The target was an EVE domain-containing protein.

Target sequence: MNYNWLVFANKSKCNHAKALQELGYISWRQDRVRFAIGDIVYLFMSNERCVRFKTIVTAANQERGDSAYWNGVAPKDKTFKLELLEEYTGDALSETKLFEHGFHGGRSLQHPMRNNPELFEYIQKQFK

Starting binder: NALAGLSRQQLEDGTSNSRDALALARRKVRKLRRAGKDAEADAIFAQYKQMILDMLISSFGMTPEQARALFDLVNQ

Co-folded model of the target and the binder:
């Protein structure tokens, strides 16, 4: 069974938005998450306080490809490759809206969204 | 029918994820064909097709026959 994930994209560490827009993918560390190939990963952007990107895991154990977008020295451990499916440009995925639909702040981040079906359904339907 | 052994959730989720991955593959293929790089376009499509089949088998618990059938349905 594949999962949907909601992860925290920390702008103070990496400009994930620029990487996704310019490269079409980002590299995600493997020591904190148990992604599988084909998992969908939504990114909550720390600076914008909203979900902005839908990605799909297309590879594991890859060399980091987004080092240029890190603030300082990027981690050198192997990574998952998260390829951009869609950028959300509306206003329905702000932190305030997410709280209305089952988001619980940090406790909702980096967990499989199957345990929070209201949040998953809300996020999923905003993407085409 | 090759899909008869799948649960409803396997079928729904496998279809949804396959459509997303295939849309990504098709965007890459279009870009390469517009650039006249047909051999590279074919290679990229084959790579993503295999990734989708592997996902359906390993992540969604399909047999190879079920995975191929679902891919063909989605790719129509």
């Amino acid at each position: 069974m594949n999962y949907n994930w909601l992860v925290f994209a920390n702008k103070s560490k990496c400009n994930h938005a620029k990487a996704l827009q310019e490269l079409g993918y980002i590299s995600w560390r493997q020591d904190r998450v148990r992604f599988a190939i084909g998992d969908i990963v939504y990114l909550f952007m720390s600076n914008e306080r909203c979900v902005r990107f839908k990605t799909i895991v297309t590879a594991a154990n890859q060399e980091r490809g987004d080092s240029a977008y890190w603030n300082g020295v990027a981690p050198k451990d192997k990574t998952f490759k998260l390829e951009l499916l869609e950028e959300y440009t509306g206003d329905a995925l702000s932190e305030t809206k997410l709280f209305e639909h089952g988001f619980h702040g940090g406790r909702s981040l980096q967990h499989p969204m199957r345990n929070n079906p209201e949040l998953f359904e809300y996020i999923q339907k905003q993407f085409k | 029918n090759a899909l008869a052994g799948l649960s409803r959730q396997q079928l729904e989720d496998g279809t949804s994820n396959s459509r997303d991955a295939l849309a990504l593959a098709r965007r890459k293929v279009r870009k390469l064909r517009r650039a006249g790089k047909d051999a590279e376009a074919d290679a990229i499509f084959a790579q993503y097709k295999q990734m989708i089949l592997d996902m359906l088998i390993s992540s969604f618990g399909m047999t190879p026959e079920q995975a191929r059938a679902l891919f063909d349905l989605v790719n129509q």

All structures and binding effects here were predicted by a model, and experiments might show something different.

The first round tried M55Q, which was predicted to impair binding severely. In the parent, Met55 on the binder's second helix lay against the target's Gly38, whereas the glutamine variant could not be placed reliably on the target. Glycine leaves its backbone exposed for a neighbor to cover, and a flexible, nonpolar side chain probably suited that job better than an amide needing hydrogen-bond partners.

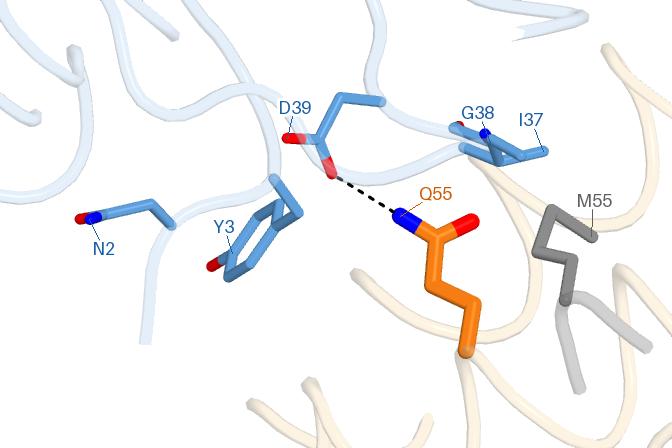
M55Q is shown with the old side chain in gray, the new one in orange, and target residues including Ile37, Gly38 and Asp39 in blue. Throughout, dashed lines are the polar contacts of just the one model drawn; the discussion ignores those that don't recur across predictions.

Y48T/S59N, both in the second helix, gave a poorer predicted binder. Tyr48 had hydrogen-bonded to target Glu83, and the shorter threonine made no lasting contact. Asn59 kept serine's hydrogen bond to the backbone of target Ile37, but only rested against target Met1 instead of pairing with its backbone. Binder Phe60 shifted from target Asn2 to Tyr3, which binder Asp13 also reached. The lost hydrogen bonds may have been the cost, though neither substitution was tested alone.

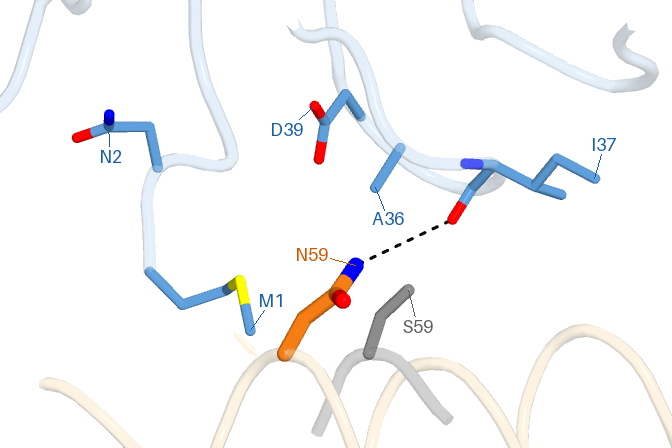
S59N is shown beside target Met1, Asn2, Ala36, Ile37 and Asp39.

With the starting design still the parent, M55L was predicted to weaken binding greatly. Methionine's contact with target Gly38 gave way to a complex with no dependable arrangement. Since leucine is also nonpolar, hydrophobicity alone seemed insufficient here, and methionine's slender, unbranched shape probably mattered too.

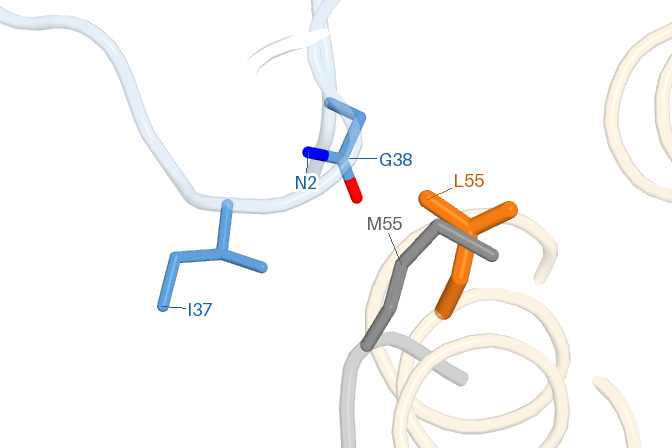
M55L is shown with target Asn2, Ile37 and Gly38.

D20P, in the first helix, made a far poorer predicted binder. Asp20 had formed a salt bridge with target Lys54 and leaned on target Leu85, and the variant had no convincing binding mode. Proline removes both the charge and a backbone hydrogen-bond donor, so it may have disturbed the helix as well as the ion pair.

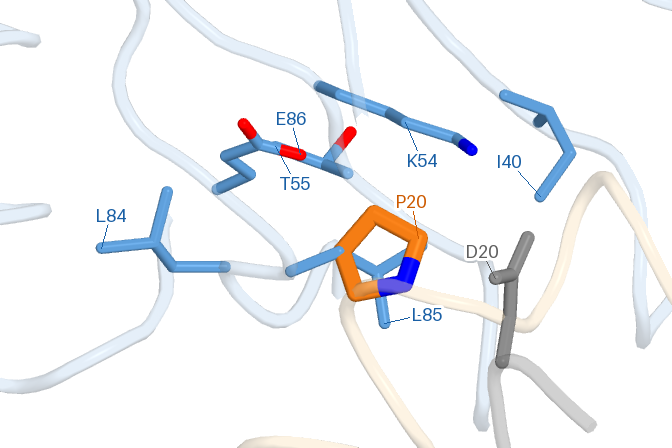
D20P is laid onto the parent's pose near target Ile40, Lys54 and Leu85.

Next came N17H, also in the first helix, and it was predicted to improve binding greatly. Histidine preserved asparagine's hydrogen bond to the backbone of target Gly38 and its contact with Ile40, while extending to target Tyr3 and Asp39. The imidazole ring plausibly helped by offering a broader surface without giving up the polar interaction. Elsewhere, binder Asp20 met target Ile40, and binder Ser59 and Phe60 traded their respective contacts with target Met1 and Asn2 for ones with Tyr3. This variant became the parent.

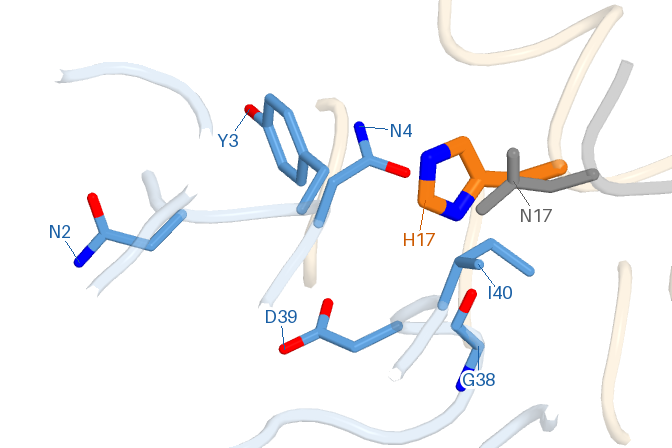
N17H is shown among target residues including Tyr3, Gly38, Asp39 and Ile40.

R27Y/F60E was predicted to weaken binding sharply. In the parent, Arg27 on the first helix hydrogen-bonded to the backbone of target Leu84 and Leu85, while Phe60 on the second lay against target Tyr3. The variant's position on the target was uncertain. Tyrosine cannot reproduce arginine's spread of hydrogen-bond donors, and glutamate puts a charge where a ring had been, so either could have been responsible.

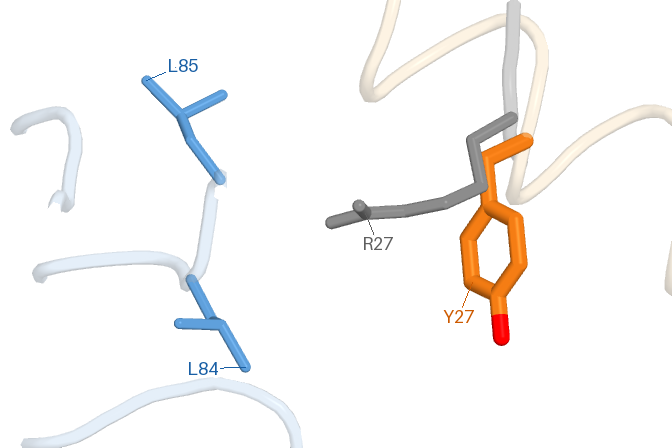
R27Y is shown next to target Leu84 and Leu85.

F60Y produced a better predicted binder. Where phenylalanine had touched target Tyr3, tyrosine settled against target Met1 and Asn2 and hydrogen-bonded to both the backbone and side chain of Asn2. The added hydroxyl likely let the ring engage the polar groups of this N-terminal loop. Binder Gln9 and Asp13 also picked up target Met1, binder His17 moved from target Tyr3 to Asn2, and binder Ser59 lost its hydrogen bond to Tyr3. F60Y was carried forward with N17H.

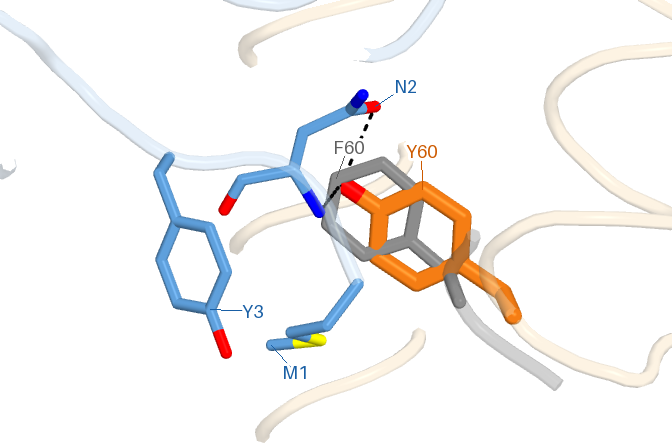
F60Y is shown alongside target Met1, Asn2 and Tyr3.

D20P was tried on this new parent and was predicted to impair binding heavily. This time the complex could be interpreted: proline still touched target Ile40 and Leu85, but the salt bridge to Lys54 was gone. Binder Asp13 also lost target Met1, and binder His17 lost target Ile40. Those changes along the first helix suggested that proline cost some of the helix's fit in addition to the charge pair.

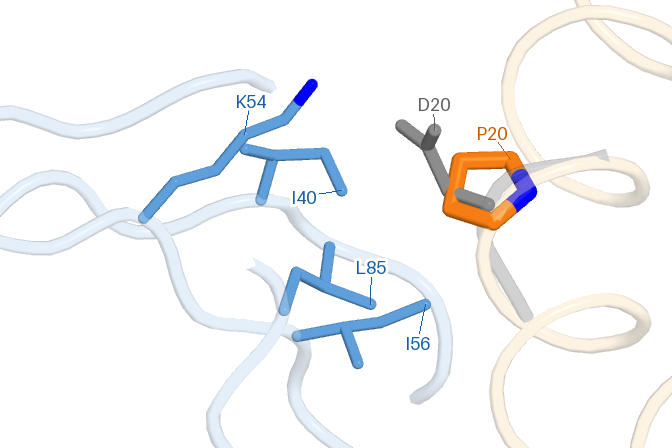
D20P is shown with target Ile40, Lys54, Ile56 and Leu85.

The following round combined M55S/Y60L and yielded a much poorer predicted binder. In the parent, Met55 covered target Asn2, Ile37 and Gly38, and Tyr60 held target Met1 and Asn2. No reliable complex emerged for the variant. Serine is probably too small to fill methionine's space, and leucine's side chain cannot make tyrosine's hydrogen bonds, but their shares of the damage could not be separated.

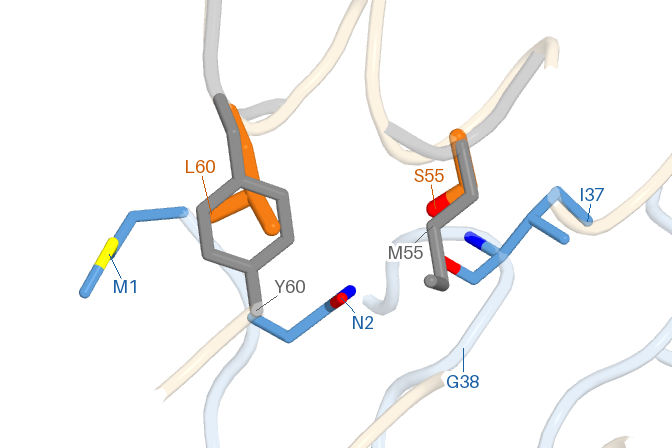
M55S/Y60L is laid onto the parent's pose beside target Met1, Asn2, Ile37 and Gly38.

H17F/R27E was predicted to weaken binding drastically. Binder His17 had hydrogen-bonded to the backbone of target Gly38 while touching Asn2, Asp39 and Ile40, and binder Arg27 had bonded to the backbone of target Leu84 and Leu85. The variant found no well-defined placement. Neither phenylalanine nor a charged glutamate can donate a side-chain hydrogen bond, so both plausibly gave up a hold on the target's backbone.

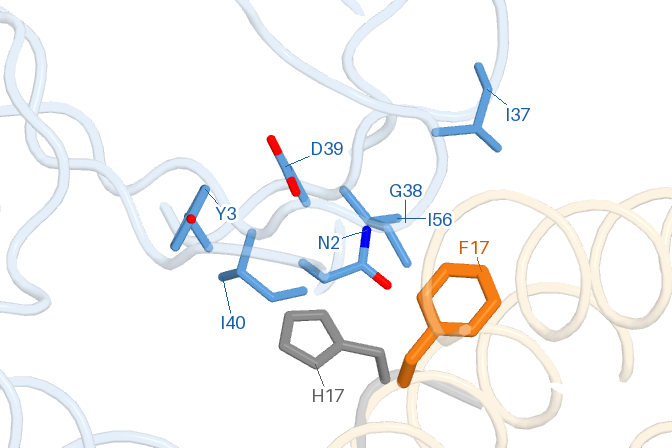
H17F is laid onto the parent's pose near target Asn2, Gly38, Asp39 and Ile40.

With R27P alone, the design was a far poorer predicted binder. The arginine that had reached the backbone of target Leu84 and Leu85 was gone, and the model could not settle on a bound arrangement. This fitted an important role for Arg27, although proline might also have done harm by distorting the first helix.

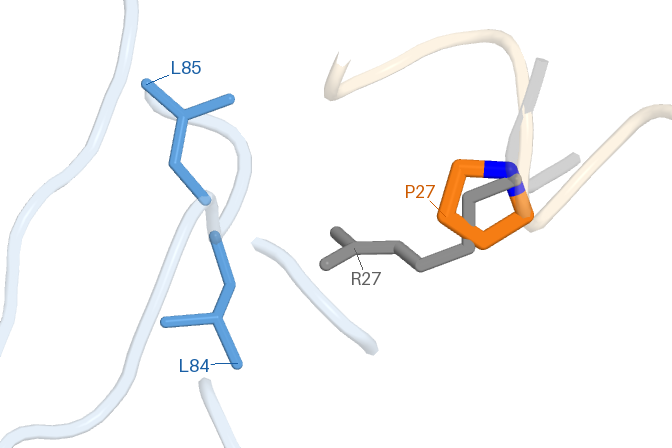
R27P is laid onto the parent's pose next to target Leu84 and Leu85.

One position along that helix, K28E was predicted to impair binding. Lys28 had formed a salt bridge with target Glu83, whereas glutamate kept no consistent contact with the target. Losing that attraction was the simplest explanation, possibly with some repulsion between the acidic side chains.

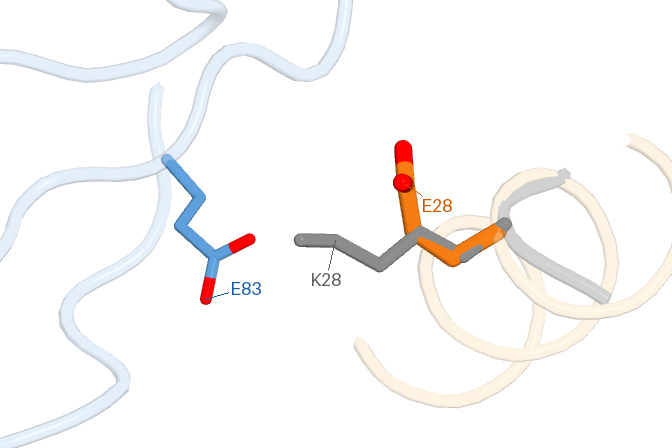
K28E is shown with target Glu83.

Y48M/S59Q was predicted to weaken binding by a wide margin. Met48 only grazed target Thr58, with no equivalent of tyrosine's hydrogen bond to Glu83. Gln59 hydrogen-bonded to target Asp39 and the backbone of Ile37, but gave up serine's backbone pairing and packing with target Met1. Binder Gln9 and Asp13 lost Met1 as well, and binder His17 lost target Asn2. The new hydrogen bonds apparently did not make up for the losses at Glu83 and the target's N-terminus.

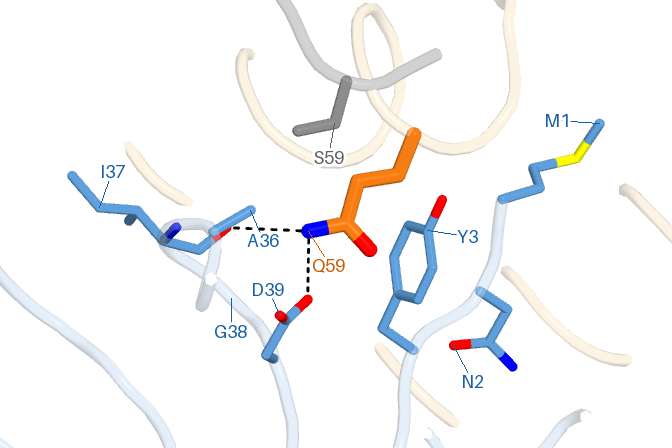
S59Q is shown among target residues including Met1, Asn2, Ile37 and Asp39.

K28L resulted in a poorer predicted binder. Leucine merely brushed target Glu83, where lysine had made a salt bridge. Because a neutral replacement and an acidic one both fell short, the missing positive charge explained this position better than repulsion alone.

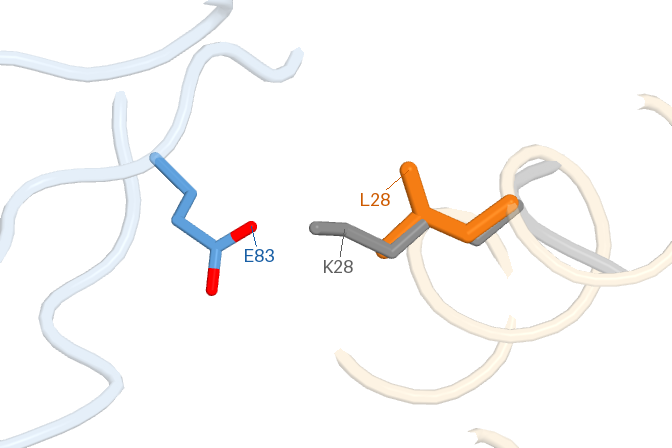
K28L is shown beside target Glu83.

D13A/G14A, in the first helix, was predicted to strengthen binding. Ala13 touched target Met1 just as aspartate had, and binder position 14 made no persistent contact before or after. The only addition was binder His17 reaching target Tyr3, so the contacts explained little. Alanine favors helices more than aspartate or glycine does, and a steadier first helix was a reasonable guess, without credit going to either substitution individually. Both joined N17H and F60Y in the parent.

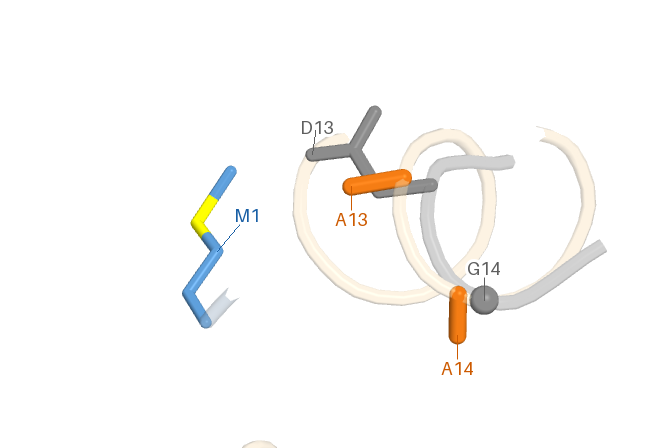
D13A/G14A is shown near target Met1.

L24R, further along the first helix, was predicted to impair binding severely. Leu24 had rested against target Glu83, and the arginine variant lacked a trustworthy bound structure. A positive charge might look attractive beside glutamate, but binder Lys28 and Tyr48 already engaged that residue. Arginine may have crowded the site or been repelled by binder Arg27 and Lys28.

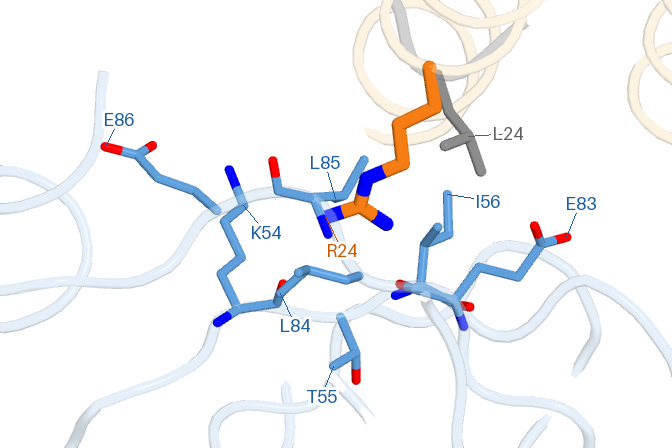
L24R is laid onto the parent's pose near target Lys54, Ile56, Glu83 and Leu85.

Y60I gave a poorer predicted binder. Isoleucine still touched target Asn2 but lost tyrosine's hydrogen bonds to it and the contact with target Met1. Binder Ala13 and Ser59 also stopped packing against Met1. Together with the earlier comparison to phenylalanine, this suggested that nonpolar bulk did only part of the job, and that tyrosine's reach and hydroxyl helped hold the target's N-terminal loop.

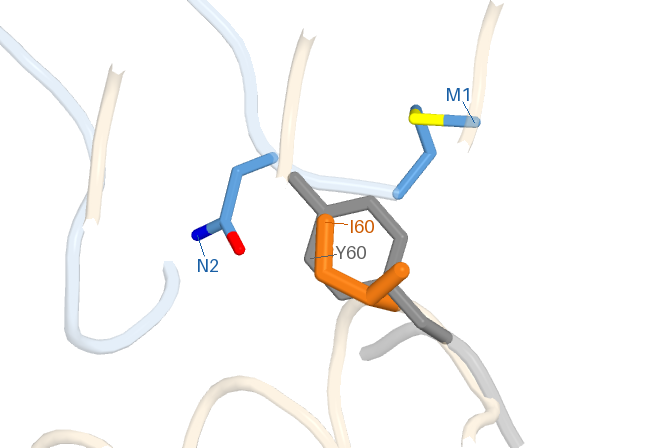
Y60I is shown with target Met1 and Asn2.

The best design overall carried D13A/G14A/N17H/F60Y. It was a far better predicted binder than the starting design, and its interface was modelled with confidence.

Final binder: NALAGLSRQQLEAATSHSRDALALARRKVRKLRRAGKDAEADAIFAQYKQMILDMLISSYGMTPEQARALFDLVNQ

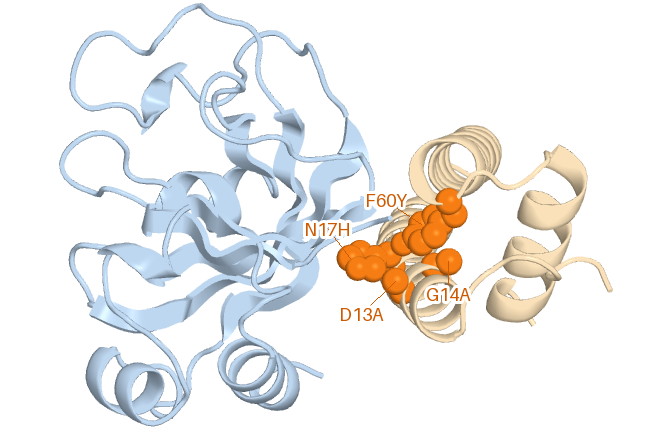
The whole final complex is shown with the target in pale blue, the binder in pale orange, and the side chains of D13A/G14A/N17H/F60Y as orange spheres.

For this target, the predictions favored a binder whose first helix combined backbone hydrogen bonds with complementary charges. Histidine at binder position 17 bonded to target Gly38 while covering Asn2, Tyr3, Asp39 and Ile40. Along the target's strands, the preferred binder residues were an acidic Asp20 facing Lys54, a nonpolar Leu24 and a basic Lys28 at Glu83, and a hydrogen-bond donor, Arg27, at the backbone of Leu84 and Leu85. Alanines at binder positions 13 and 14 were favored as a pair, with Ala13 and Gln9 lying against target Met1.

On the second helix, the predictions favored flexible, nonpolar Met55 over target Ile37 and Gly38, and Tyr60, with both ring and hydroxyl, at target Met1 and Asn2. Binder Tyr48 and Ser59, bonded to target Glu83 and Met1 respectively, looked worth keeping, though they were only ever changed together. Binder Met51 covered target Ile37 and Thr58 but was never varied. The changes to avoid, by these predictions, were proline at binder positions 20 or 27, arginine at 24, loss of the positive charge at 28, polar or branched replacements at 55, and an aliphatic side chain at 60.